# Designing a nanobody against the HicA toxin

The target is HicA, the toxin of a toxin-antitoxin pair from Dyadobacter: MKARKSKDIQKALQKQGFESFTEKDHHQLHYLVVDGKKQAIFTYVGKAPLSPELMDTLSGQLQLSEEKMAESFFSGRLNPEKYVGMLREKEIIG

The starting binder is a nanobody (VHH): QVQLVETGGGLVQAGGSLRLSCVASGGLSDDLFVGWFRQAPGKERDFVAGIALRSGDTYYQDSVKGRFTISRDNAKNTVYLQMNSLKPEDTAVYYCKAFSPVSPDNPEDINVWGRGTLVTVSS

The site spans target strands carrying Phe21, Leu29, Phe42 and Tyr44, neighbouring loops, and a helical surface carrying Leu54, Thr57, Leu58 and Gln61. The binder's CDR3 lies between the strands and this surface, CDR1 and CDR2 touch the strands, and the framework meets the loop around Lys38 and the target's C-terminus.

Nothing here has been tested at the bench: all structures and effects on binding are computed. Numbering is sequential along each chain, without an antibody scheme. Swaps are always in the binder, and each mutant is made from, and compared with, the best design so far.

## 1. Val102→His

This swap is predicted to impair binding severely. In CDR3, Val102 forms backbone hydrogen bonds with the target's Tyr44 and Gly46, while its side chain nestles against Leu50, Leu54, Thr57 and Leu58. With histidine, no reliable binding arrangement emerges. A polar ring probably suits this leucine-lined pocket poorly, and the starting design stays.

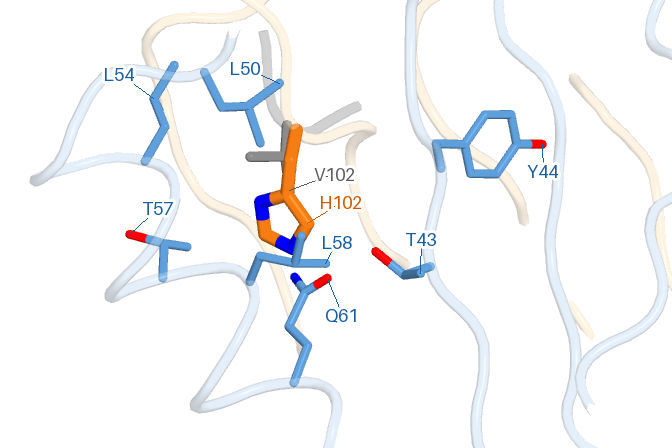
Val102→His near the target's Tyr44, Leu50, Leu54 and Leu58, with the old side chain gray, the new one orange and target residues blue. Throughout, dashed lines are the polar contacts of just the one model drawn; only those that persist from model to model count as bonds in the text.

## 2. Phe99→Leu

The modelled interface improves. Phe99, in CDR3, rests on the target's Phe42, Thr43 and Tyr44. Leucine keeps those contacts and also reaches the target's Gln61, so a smaller, more flexible hydrophobic group may fit better between strand and helix. Leu99 is carried forward.

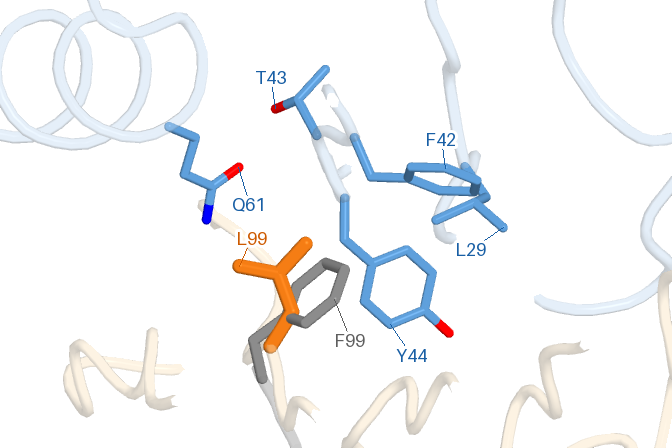
Phe99→Leu beside the target's Phe42, Thr43, Tyr44 and Gln61.

## 3. Phe33→Leu + Ser100→Asp + Val102→Gln

The mutant scores far below the best design so far and is dropped. Before the swaps, Phe33 in CDR1 covers the target's Leu29, Phe42 and Tyr44, Ser100 in CDR3 has a backbone hydrogen bond with the target's Gln61, and Val102 fills its pocket. Afterwards, the complex cannot be modelled with confidence. A polar amide among leucines is a plausible cause, but any of the swaps could contribute.

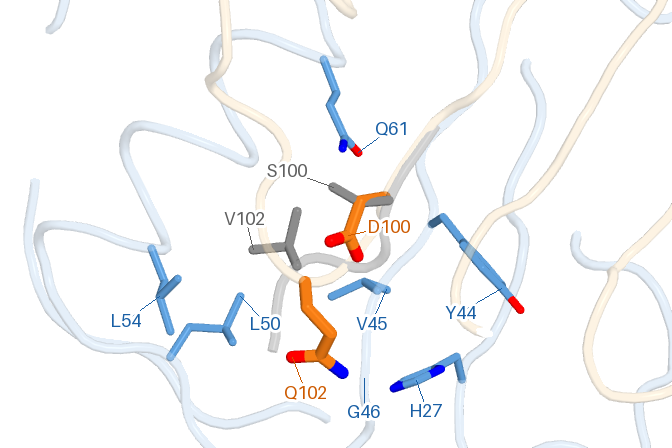
Val102→Gln and Ser100→Asp laid onto the earlier design's pose, near the target's Tyr44, Leu50, Leu54 and Gln61.

## 4. Pro101→Val

Valine is superior by the score. Pro101, in CDR3, touches the target's His27 and Tyr44, whereas valine lies against Tyr44 and Val45. Its branched side chain suits an extended backbone, which may help CDR3 run alongside the target strand. Elsewhere, the binder's Thr58 and Tyr59 gain contact with the target's Lys24, while its Phe47 leaves Lys38. Val101 joins Leu99 in the best design so far.

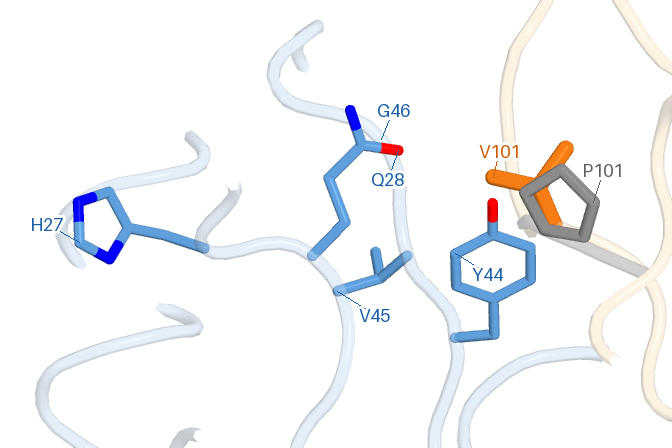
Pro101→Val beside the target's His27, Tyr44 and Val45.

## 5. Asp31→Asn + Val102→Leu + Asp109→Asn

Predicted binding is essentially unchanged. Leu102 preserves the backbone bonds and still meets the target's Leu50, Thr57 and Leu58, though no longer Val45 or Leu54. In CDR1, residue 31 grazes the target's Tyr44 before and after, adding a light touch on His27. In CDR3, residue 109 loosens its contact with the target's Thr57. The pocket appears to tolerate leucine, but the swaps are not kept.

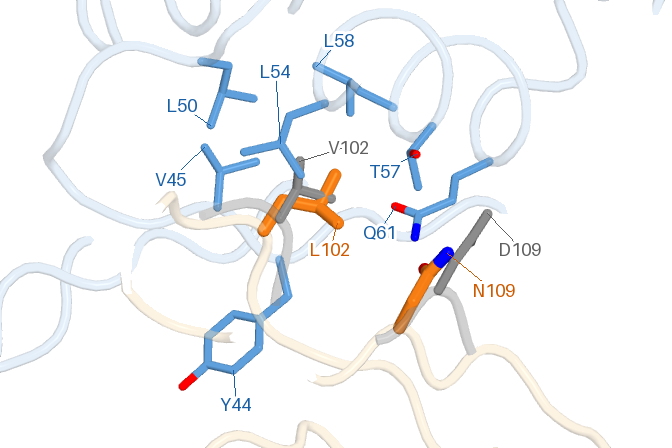
Val102→Leu and Asp109→Asn near the target's Leu50, Thr57 and Leu58.

## 6. Asp31→Tyr + Phe33→Ile + Val102→Glu

The modelled interface deteriorates sharply. The binder adopts a different pose, in which neither Tyr31 nor Glu102 keeps a stable contact. Ile33 retains the target's Phe42 but loses Leu29 and Tyr44. Burying a carboxylate among leucines should be costly, although the smaller side chain at 33 could matter too. The mutant is discarded.

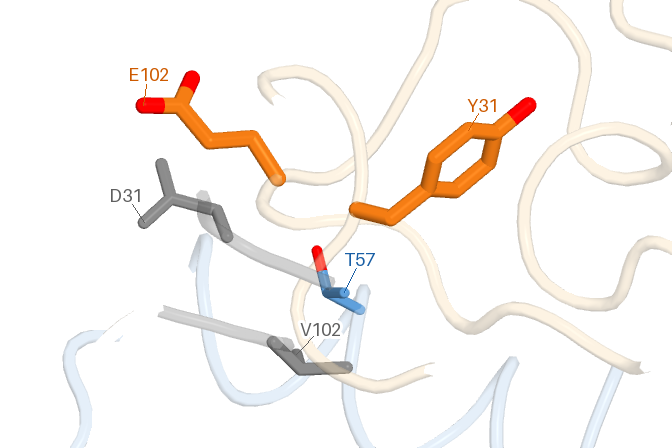
Val102→Glu and Asp31→Tyr, with the old binder laid onto the new pose and the target's Thr57 drawn.

## 7. Ser100→Arg

This mutant scores below the best design so far and is set aside. The hydrogen bond to the target's Gln61 survives, as a backbone bond can when the side chain changes. The binder's Arg54 gains a salt bridge with the target's Asp25, while contacts with the target's Phe21 and Lys24 are lost. These shifts do not clearly explain the decline.

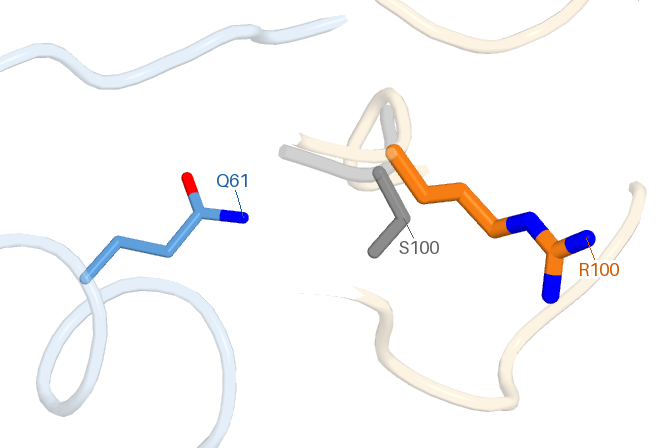
Ser100→Arg beside the target's Gln61.

## 8. Leu99→Val + Val102→Pro + Asp109→Asn

Together, these swaps are predicted to impair binding greatly. Val99 only brushes the target's Phe42 and Gln61, losing Thr43 and Tyr44, while Asn109 stays on Thr57. Pro102 still touches the target's helix, but the backbone bonds to Tyr44 and Gly46 disappear. Proline has no amide hydrogen to donate, so broken backbone pairing is a likely contributor, alongside the shorter reach at 99. None is retained.

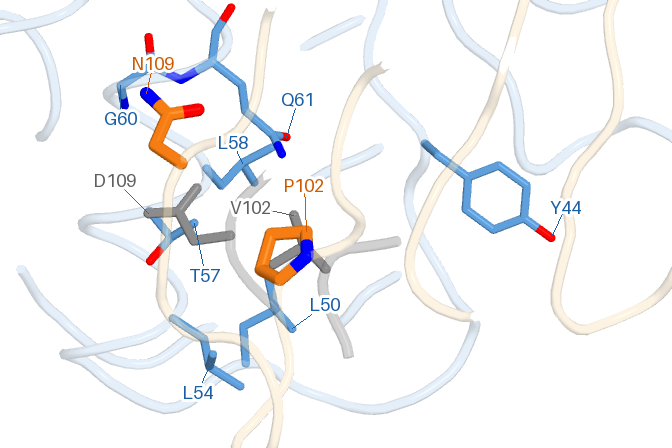
Val102→Pro and Asp109→Asn near the target's Tyr44, Leu54, Thr57 and Leu58.

## 9. Asp57→Glu

The score is about level. In CDR2, Asp57 hydrogen-bonds to the target's His26. The longer glutamate instead lies against the target's Glu23, bringing like charges together, while the binder's Glu44 gains a salt bridge with Lys37. Gains and losses may cancel, and Asp57 stays.

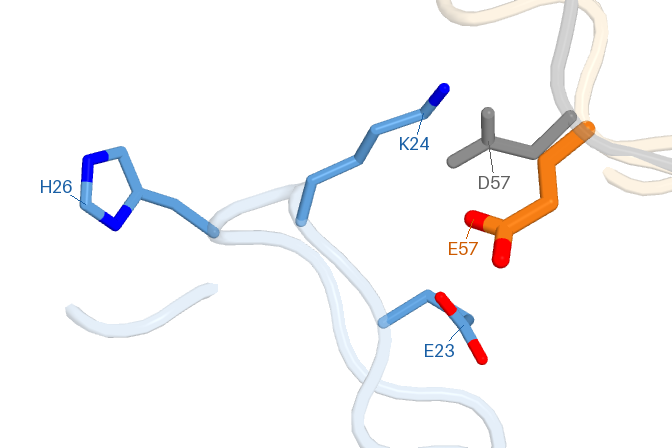
Asp57→Glu near the target's Glu23, Lys24 and His26.

## 10. Ser100→Pro + Val101→Thr + Val102→Leu

The mutant is far inferior by the score and goes no further. Pro100 loses the backbone bond to the target's Gln61, and Thr101 keeps Tyr44 but loses Val45. Leu102 reaches the pocket without its backbone bonds to Tyr44 and Gly46. Since leucine made those bonds in mutant 5, the swaps at 100 and 101 probably distort the loop. Filling the pocket seems insufficient by itself.

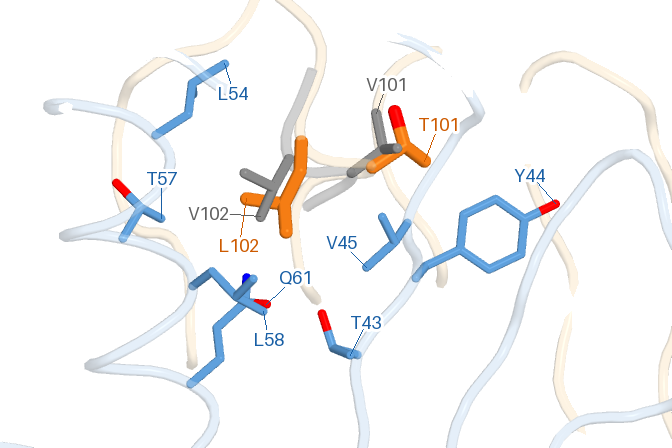
Val102→Leu and Val101→Thr near the target's Tyr44, Val45, Thr57 and Leu58.

## 11. Asp109→Asn

Predicted binding holds steady. Both side chains rest on the target's Thr57, so this contact seems not to need a negative charge. That also makes this swap an unlikely cause of the drop in mutant 8. Asp109 remains.

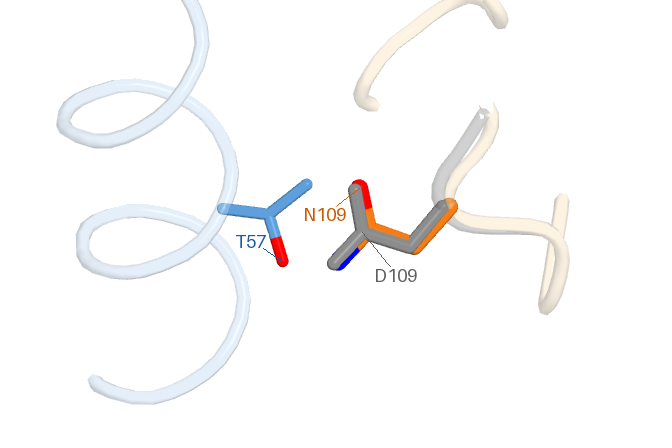
Asp109→Asn beside the target's Thr57.

## 12. Asp57→Glu + Ser100→Arg + Val102→Leu

This combination is predicted to improve binding. Glu57 trades the bond with the target's His26 for packing on Phe21. Arg100 loses the bond to the target's Gln61 and just skims Tyr44. Leu102 keeps its backbone pairing and meets Leu50, Thr57 and Leu58. In the framework, Glu44 gains contact with the target's Ile92 and Ile93, and Phe47 shifts from the target's Phe21 to Lys38.

Alone, Glu57 was neutral and Arg100 unfavorable, while Leu102 has appeared only with other swaps. The gain may depend on the combination, and no single swap can be credited. All three are carried forward.

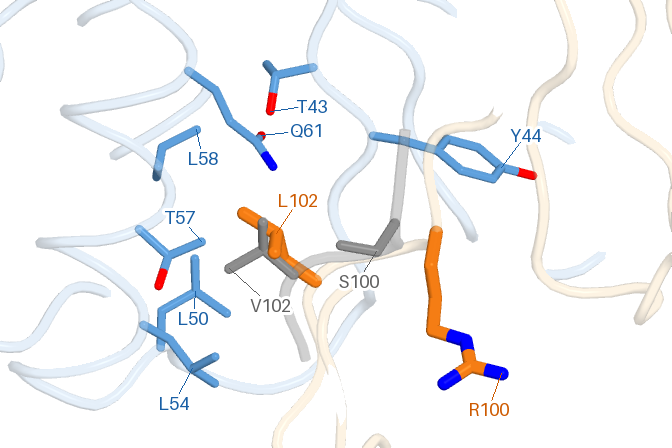
Val102→Leu and Ser100→Arg near the target's Tyr44, Leu50, Leu58 and Gln61.

## 13. Phe33→Trp + Glu57→Tyr + Leu102→Gln

The modelled interface deteriorates markedly. Trp33 still covers the target's Leu29, Phe42 and Tyr44, and Tyr57 still meets Phe21. Gln102, however, loses Leu50, Leu58 and the bond to Gly46, keeping only Thr57 and the bond to Tyr44. This points to polarity in the pocket, without clearing the other swaps. The mutant is not kept.

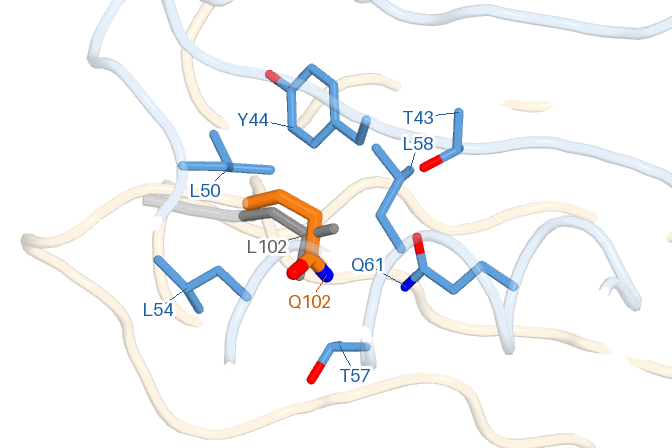
Leu102→Gln near the target's Tyr44, Leu50, Thr57 and Leu58.

## 14. Leu102→Ser

Serine scores below leucine. It makes only glancing contact with the target's Leu50 and Leu54, and its backbone no longer pairs with Tyr44 or Gly46. The binder's Val101 bonds to Tyr44 instead. A small polar side chain probably leaves the pocket underfilled and lets the loop slip, so Leu102 stays.

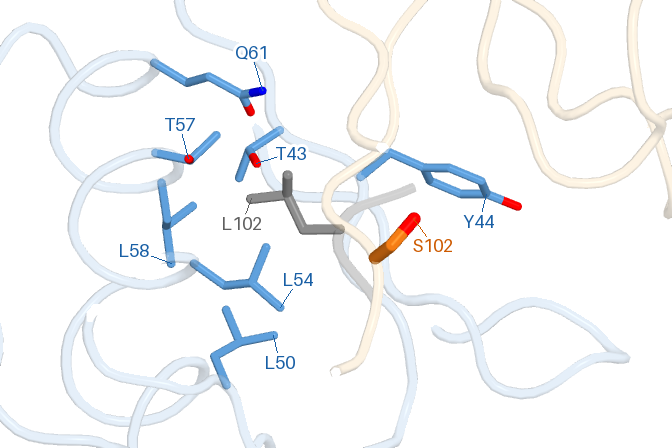
Leu102→Ser near the target's Tyr44, Leu50, Leu54 and Leu58.

## 15. Val101→Phe

The swap is predicted to impair binding. Phenylalanine keeps valine's contacts with the target's His27, Tyr44 and Val45 and adds Gly46. Next door, though, the binder's Leu102 loses its bond to Gly46 and shifts from Leu50 toward Val45 and Leu54. The ring seems to gain contact by displacing its neighbour, and Val101 is retained.

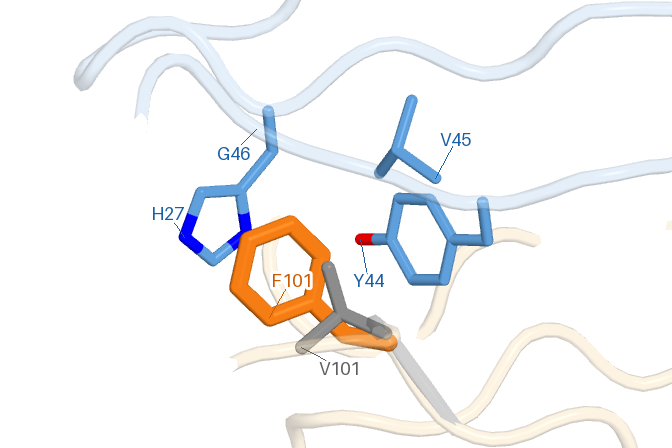
Val101→Phe beside the target's His27, Tyr44, Val45 and Gly46.

## 16. Leu102→Gly

Glycine is inferior by the score and is not adopted. It loses leucine's pocket contacts and backbone bonds, keeping just a faint touch on the target's Leu54. As with serine, the binder's Val101 takes over the bond to Tyr44. Glycine is chemically able to form backbone bonds, so their loss suggests that the side chain helps hold the backbone in register.

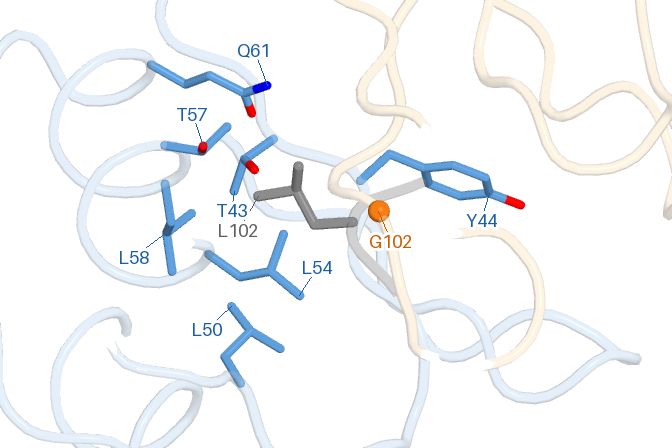
Leu102→Gly near the target's Tyr44, Leu50, Leu54 and Leu58.

## 17. Asn111→Glu

The modelled interface is neither better nor worse. Both residues at this CDR3 position only graze the target's Gln61, so the added charge probably has little to act on. Asn111 stays.

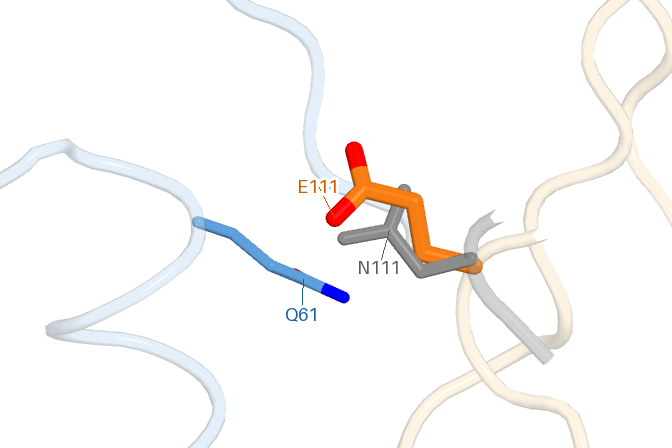
Asn111→Glu near the target's Gln61.

## What this target wants from a binder

The best design overall is mutant 12, which carries Asp57→Glu + Phe99→Leu + Ser100→Arg + Pro101→Val + Val102→Leu. It scores far above the start, and its interface is predicted with confidence.

Its sequence is: QVQLVETGGGLVQAGGSLRLSCVASGGLSDDLFVGWFRQAPGKERDFVAGIALRSGETYYQDSVKGRFTISRDNAKNTVYLQMNSLKPEDTAVYYCKALRVLSPDNPEDINVWGRGTLVTVSS

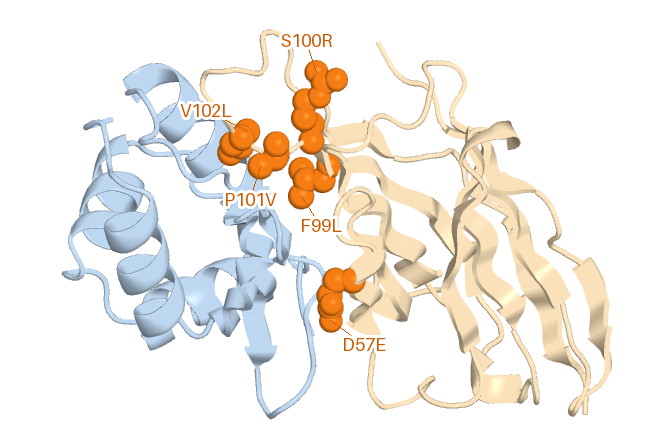
The whole final complex, with the target pale blue, the binder pale orange and side chains that differ from the start as orange spheres.

The predictions favor a CDR3 that pairs its backbone with the target's Tyr44 and Gly46 while placing valine or leucine at binder position 102, in the pocket around Leu50, Thr57 and Leu58. They prefer leucine to phenylalanine at 99, against the target's Phe42 to Tyr44, and valine to proline or phenylalanine at 101.

Around this core, the binder's Phe33, Phe37, Phe47 and Tyr59 cover the target's Phe21, Leu29, Phe42 and Tyr44, while its Asp46 forms a salt bridge with Lys37 and its Glu44 meets the C-terminus. None of these was changed alone, so their individual importance is untested. Binder positions 109 and 111 tolerate the charge changes tried, whereas Glu57 and Arg100 are favored only together with Leu102.

The predictions argue against polar, charged or very small residues at 102, a bulky ring at 101, and proline at 100 or 102, although the evidence on charge and proline comes from combined swaps. Above all, they favor keeping the pocket filled and the backbone paired at the same time.